This site asks a binder to cover exposed phenylalanines and other greasy side chains while also satisfying the acidic groups and bare backbone beside them. Burying the greasy patch is favorable, but polar atoms that lose their water need new partners. The target is a bacterial DNA polymerase beta domain protein region, and the binder is a helical miniprotein of 71 residues.

Target sequence: MLTQEQILSLLRRNKAYLCHEYGVKTIGIFGSYAKGCATEESDVDVLVEFERPIGFRFVEFAEYLEKLLGRHVDVLTPAGVQGIRMAAVAMDIAGSVVCV

Starting binder: SFERFERLVVAALKQEGMNEPELKDFFRKFAERDKSKEFKLEMFEKLLEEFKDDKLIYEVILEFYERLKAQ

The two are predicted to dock like this:
Amino acid sequence: MLTQEQILSLLRRNKAYLCHEYGVKTIGIFGSYAKGCATEESDVDVLVEFERPIGFRFVEFAEYLEKLLGRHVDVLTPAGVQGIRMAAVAMDIAGSVVCV
Amino acid sequence: SFERFERLVVAALKQEGMNEPELKDFFRKFAERDKSKEFKLEMFEKLLEEFKDDKLIYEVILEFYERLKAQ
Repeated sequence: MLTQEQILSLLRRNKAYLCHEYGVKTIGIFGSYAKGCATEESDVDVLVEFERPIGFRFVEFAEYLEKLLGRHVDVLTPAGVQGIRMAAVAMDIAGSVVCV
Repeated sequence: SFERFERLVVAALKQEGMNEPELKDFFRKFAERDKSKEFKLEMFEKLLEEFKDDKLIYEVILEFYERLKAQ
């Protein structure tokens, strides 16, 4: 099973590429991998801030991360977090983020 | 697969600052993906509901949805 440490290492090693190619400003993980309770079925939850909107390249970005990490990813931005109606969910995300 | 792709497309559309040309380019690229007509129609229906309160996004989705249905 992929570990939190391995995920963070892969993202860290690739951060310069993500910044240059996709305009990534900040990137981190949240959810089960950030909390240490992930299973083999868990998606990797990624919180990312871009310097500017990247349009449909967002999908390409997520697909790149899936290839890099070898499992499915769910990607949120700060705007996406602000749109979460359940405050407990939004607070849980904010409280669990592990930045790279 | 469909549910994961739906989440990615929704997340992409919630990026701040996309104007009308950028939204049209977004949906043009979505329409060009190698997915069945049925997959795309279902995705458009989900997106129309998700963004029903965002007039700009809703109108762009509707334009592409109706165009695909007419084929």

No binder here has been made or assayed; all structures and binding effects are computed. Each candidate edits the current lead, initially the starting binder. Residues belong to the binder unless assigned to the target.

## Candidate 1: positions 7 and 12

Lysine in place of Arg7, with glutamine in place of Ala12, is predicted to reduce binding sharply. In the lead, these first-helix residues form salt bridges with target Asp43 and Asp74 and rest on target Phe58, respectively. The candidate has no reliable pose, so its contacts cannot explain the loss.

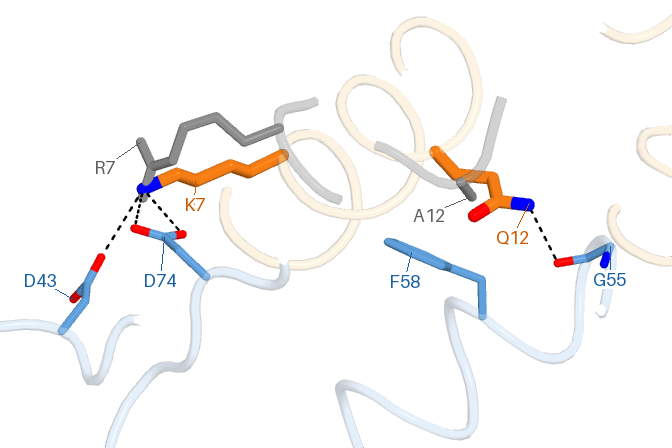
Lysine at 7 and glutamine at 12 near target Asp43, Phe58 and Asp74, with old side chains gray, new ones orange and target residues blue. These views use one predicted model apiece and draw its polar contacts as dashes; the description keeps to bonds found in a majority of the models.

## Candidate 2: positions 12 and 29

Tryptophan in place of Ala12 and alanine in place of Lys29 make a poorer predicted binder. The tryptophan keeps target Phe58, reaches target Phe50 and hydrogen-bonds to the backbone of target Gly55. Ala29, in the second helix, still touches target Phe56. The added contacts bring no net benefit, and either edit could be responsible.

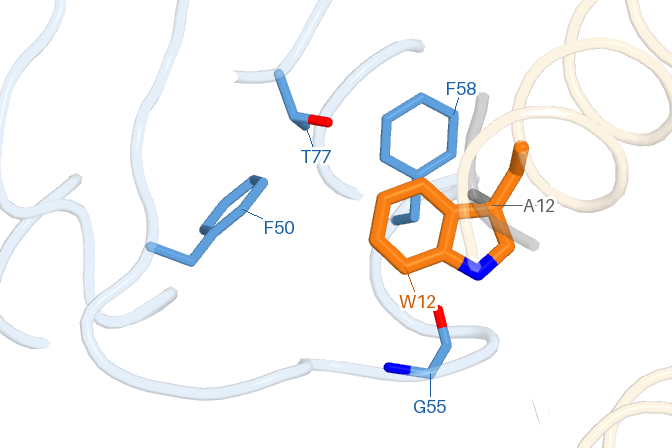
Tryptophan at 12 with target Phe50, Gly55 and Phe58.

## Candidate 3: positions 14 and 15

The candidate with leucine in place of Lys14 and proline in place of Gln15 is predicted to bind far more weakly. Lys14 only grazes the target, whereas Gln15 lies against target Pro53 and Phe58 and hydrogen-bonds to the backbone of target Ile54 and Gly55. No trustworthy pose emerges. Proline cannot supply those bonds and may also distort the helix.

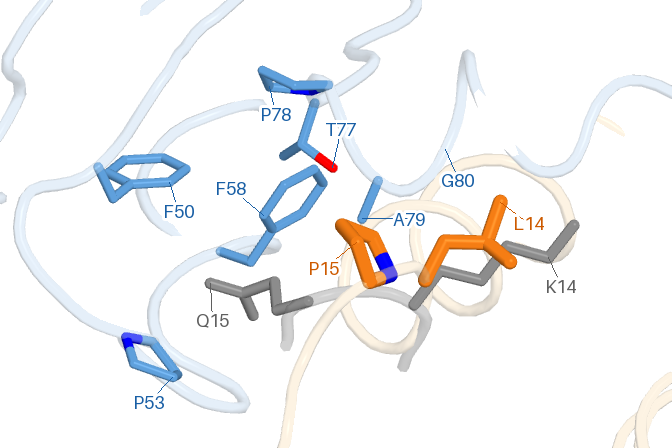
Leucine at 14 and proline at 15, laid onto the earlier pose, near target Pro53, Phe58 and Ala79.

## Candidate 4: positions 11 and 66

Asparagine in place of both Ala11 and Glu66 improves predicted binding, and this becomes the current lead. Position 11 trades packing on target Phe58 for a hydrogen bond to the backbone of target Val75. Gln15 also gains a bond to target Thr77, and Glu16 to the backbone of target Ile54 and Gly55. Binder position 66 has no steady contact before or after, making position 11 the likelier cause, though neither edit is tested alone.

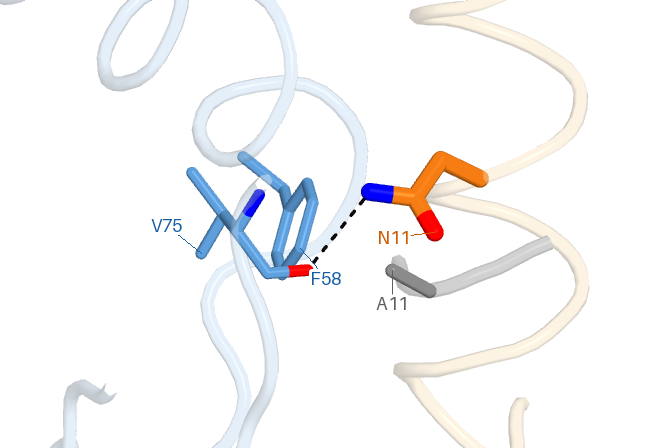
Asparagine at 11 beside target Phe58 and Val75.

## Candidate 5: position 26

Tryptophan in place of Phe26 makes a much poorer binder in the prediction. Both rings sit on target Gly55, Phe56 and Val59, but Gln15 loses target Phe58 while Glu16 picks up target Ile54. The larger ring may disturb the neighboring fit, although the contacts hardly explain so large a drop.

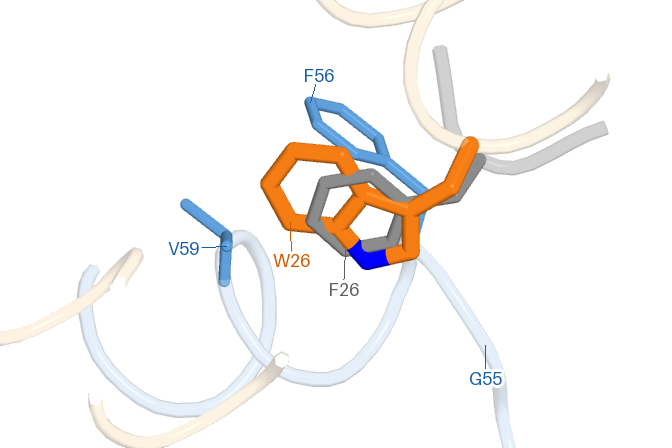
Tryptophan at 26 against target Gly55, Phe56 and Val59.

## Candidate 6: positions 11 and 26

With glycine in place of Asn11 and glutamine in place of Phe26, the binder is expected to be far weaker than the lead. Glycine gives up the bond to target Val75. Glutamine bonds to the backbone of target Phe56 but leaves target Val59. Despite new packing elsewhere, Gln15 and Glu16 lose target Phe58, and Lys29 loses target Phe56, suggesting poorer coverage of both rings.

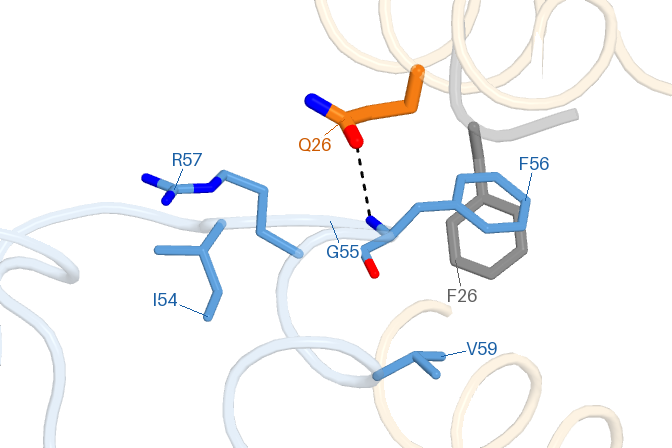
Glutamine at 26 near target Gly55, Phe56 and Val59.

## Candidate 7: position 4

Valine in place of Arg4 greatly reduces predicted binding. The arginine forms a salt bridge with target Glu66, lies against target His72 and hydrogen-bonds to the backbone of target Val73. Valine touches target Leu76 instead, and Phe30 loses target Phe56. A short hydrocarbon apparently cannot replace this polar anchor.

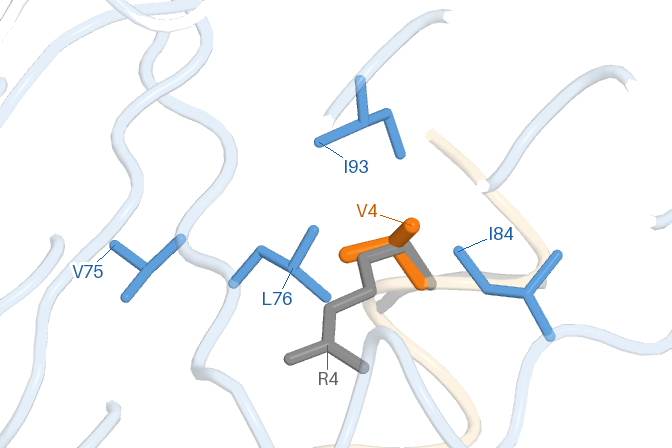
Valine at 4 near target Val75 and Leu76, with the old binder laid onto the new pose.

## Candidate 8: positions 8 and 33

Methionine in place of Leu8 and tyrosine in place of Arg33 make a far poorer predicted binder. In the lead, Leu8 touches target Glu63, while the loop residue Arg33 pairs with that acid and lies on target Phe56. Tyrosine cannot form the salt bridge, but without a dependable pose the cause remains open.

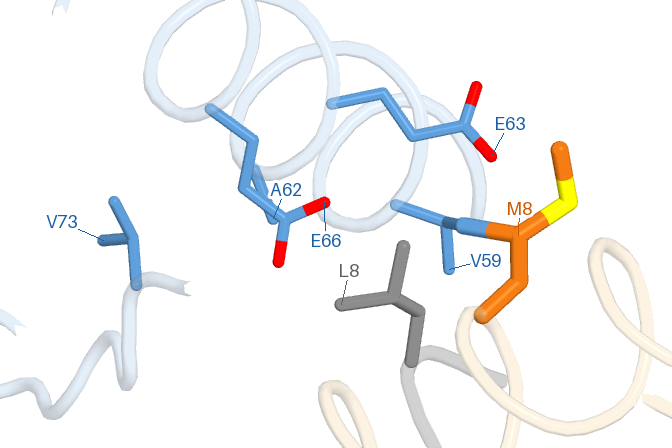
Methionine at 8 near target Val59, Ala62 and Glu63.

## Candidate 9: positions 15 and 30

The candidate carrying isoleucine in place of Gln15 and tyrosine in place of Phe30 is modelled as much weaker. Isoleucine keeps the packing on target Phe58 and Leu76 but forfeits hydrogen bonds to target Val75 and Thr77. Tyrosine meets target Phe56 just as phenylalanine does. The missing bonds are the more visible explanation, though tyrosine may contribute.

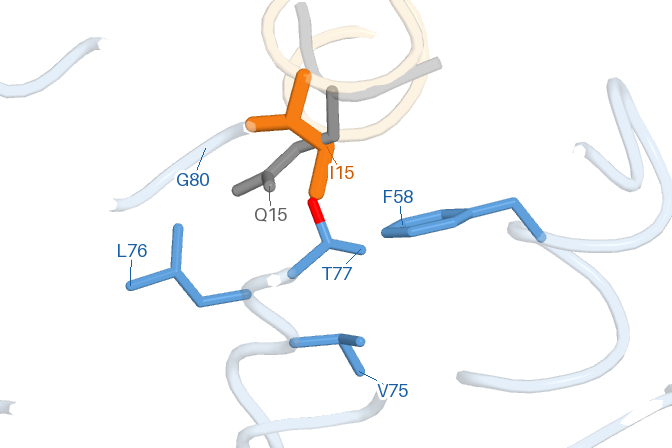
Isoleucine at 15 among target Phe58, Val75, Leu76 and Thr77.

## Candidate 10: positions 4 and 9

Histidine in place of Arg4, with alanine in place of Val9, does essentially nothing to predicted binding, and the lead stays. Histidine loses the bond to target Val73 but keeps target His72 and swaps the salt bridge to target Glu66 for a hydrogen bond. Either residue at 9 merely brushes target Val59. A polar partner for the target's Glu66 may be enough.

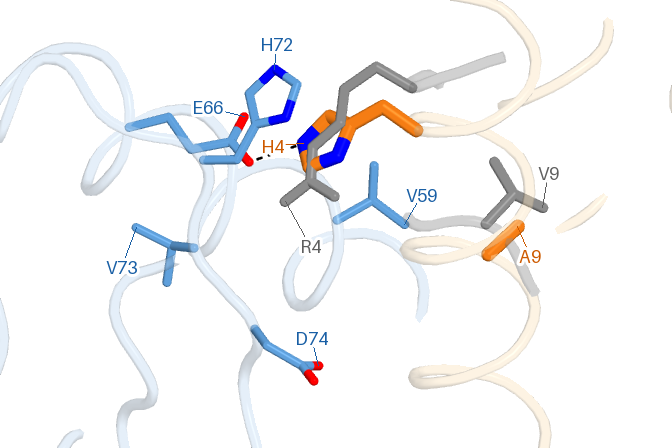
Histidine at 4 and alanine at 9 near target Val59, Glu66 and His72.

## Candidate 11: positions 11 and 12

Methionine in place of Asn11 and phenylalanine in place of Ala12 make a much poorer binder by prediction. Methionine contacts target Phe58, Asp74 and Val75 without the backbone hydrogen bond, while phenylalanine spreads from target Phe58 onto Gly55. The pose shifts, and Arg4 loses target His72 and Val73. The combined bulk plausibly displaces the helix.

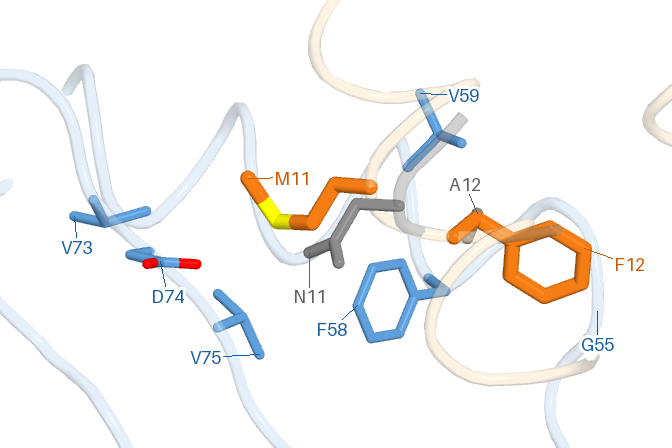
Methionine at 11 and phenylalanine at 12 with target Gly55, Phe58, Asp74 and Val75.

## Candidate 12: position 4

The candidate with leucine in place of Arg4 is a weaker predicted binder than the lead. Leucine reaches target Glu66 and His72 but offers neither charge nor side-chain hydrogen bonds. Together with valine and histidine, it suggests that reach helps here and that polarity is also needed.

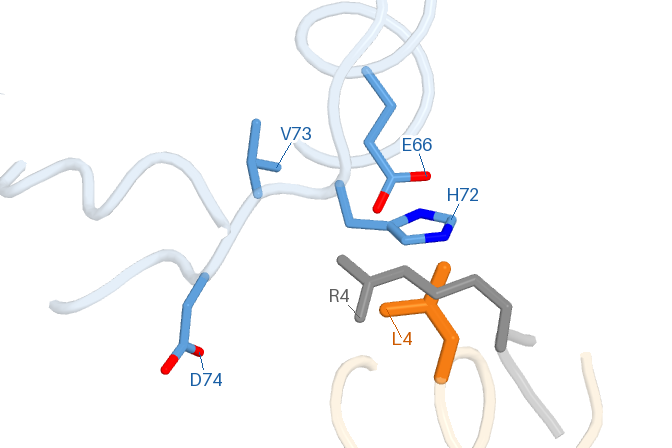
Leucine at 4 beside target Glu66 and His72.

## Candidate 13: position 29

Arginine in place of Lys29 improves predicted binding and gives the new lead. Both side chains lie on target Phe56, so the contacts alone do not explain the gain. Arginine's flat, charged guanidinium group may sit better against an aromatic ring.

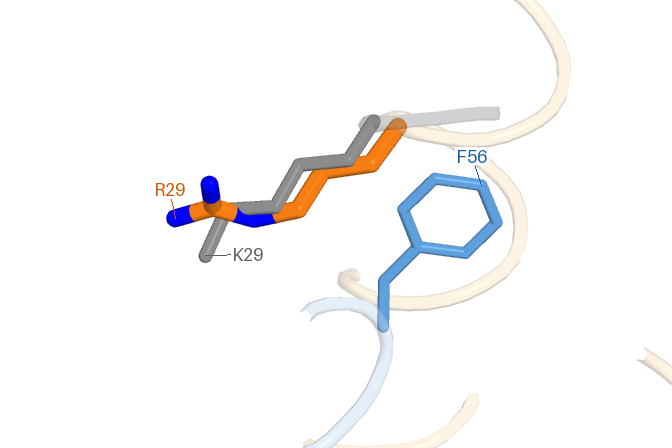
Arginine at 29 against target Phe56.

## Candidate 14: positions 7 and 12

Lysine in place of Arg7 and glycine in place of Ala12 make a far poorer predicted binder. Lysine preserves the salt bridge to target Asp74, but glycine scarcely reaches target Phe58, and new contacts from Asn11 and Gln15 do not compensate. Glycine may loosen both packing and helix, though lysine also appears in the first candidate and could share the blame.

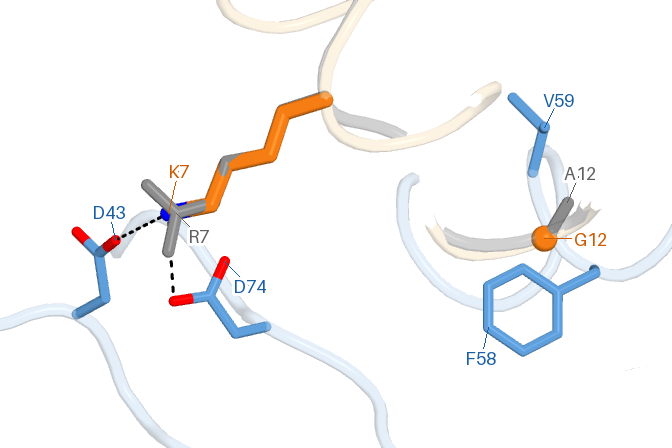
Lysine at 7 and glycine at 12 near target Phe58 and Asp74.

## Candidate 15: positions 11 and 31

With glutamine in place of Asn11 and leucine in place of Ala31, the candidate is a stronger predicted binder and takes over as lead. In the preceding lead, Asn11 only skims target Phe58 and Asp74. The longer glutamine packs against that ring and hydrogen-bonds to target Asp74 and the backbone of target Val75. Position 31 has no lasting target contact either way, although an indirect contribution is possible.

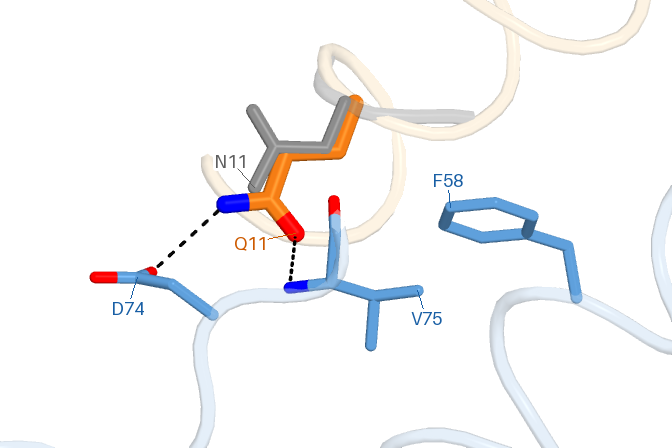
Glutamine at 11 with target Phe58, Asp74 and Val75.

## Candidate 16: positions 16 and 26

Threonine in place of Glu16, with methionine in place of Phe26, cuts predicted binding steeply. Threonine, in the loop after the first helix, keeps target Phe58 but loses target Pro53 and the backbone bonds to target Ile54 and Gly55. Methionine retains target Phe56 but not Gly55, and Gln11 loses its bond to target Val75. Both edits seem to loosen the hold on the same target loop.

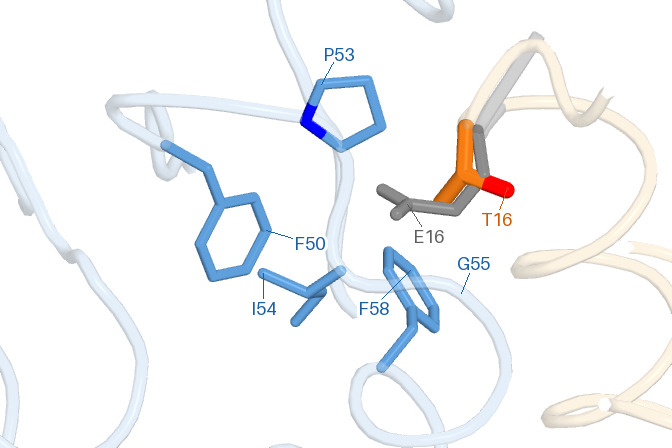
Threonine at 16 near target Pro53, Ile54, Gly55 and Phe58.

## Candidate 17: positions 8 and 12

Arginine in place of Leu8 and proline in place of Ala12 make a poorer predicted binder. Arginine keeps target Val59 and Ala62 and adds bonds to target Glu66 and Val73, while proline stays on target Phe58. However, Arg4 loses target Val73, Gln11 loses target Asp74, and Gln15 loses target Val75. The new arginine may compete with Arg4, and proline may strain the helix.

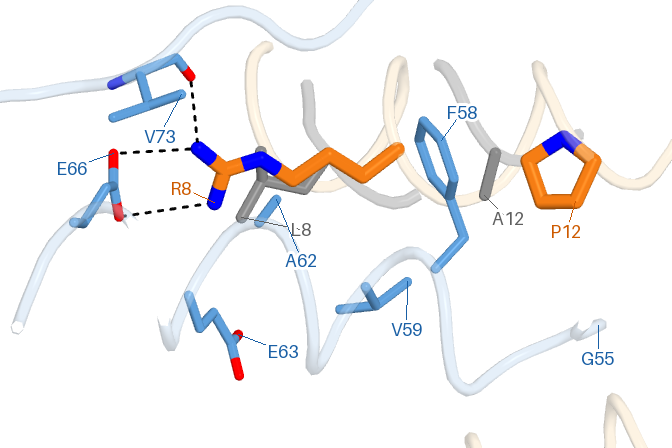
Arginine at 8 and proline at 12 near target Phe58, Val59, Glu66 and Val73.

## The resulting design

Candidate 15 is the best overall, carrying Gln11, Arg29, Leu31 and Asn66. It has a confidently modelled interface and is predicted to bind far better than the starting binder.

Final binder: SFERFERLVVQALKQEGMNEPELKDFFRRFLERDKSKEFKLEMFEKLLEEFKDDKLIYEVILEFYNRLKAQ

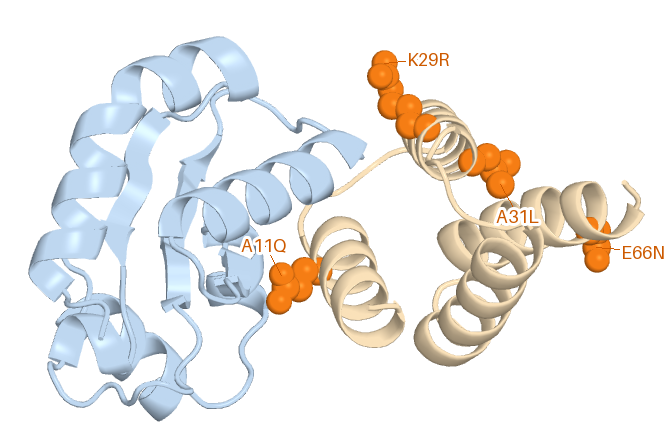
The whole final complex, with the target pale blue, the binder pale orange and side chains that differ from the start as orange spheres.

## What this target wants

The predictions favor polar side chains with good reach along the first helix and the following loop. Arg4 engages target Glu66, Asp74 and the Val73 backbone, with histidine a plausible substitute, and Arg7 pairs with target Asp74. Gln11, Gln15 and Glu16 combine packing with hydrogen bonds to exposed target backbone.

Between them, the favored designs keep Phe5 and Leu8 on target Val59 and a small Ala12 on target Phe58. Target Phe56 is covered by Phe26, Phe30, Arg29 and Arg33, the last also pairing with target Glu63.

Single edits argue against valine or leucine at 4, tryptophan at 26, and lysine rather than arginine at 29. Paired edits, less decisively, argue against replacing Ala12, removing the hydrogen-bonding groups at 11 and 15, shortening Glu16, or putting proline or glycine into the first helix.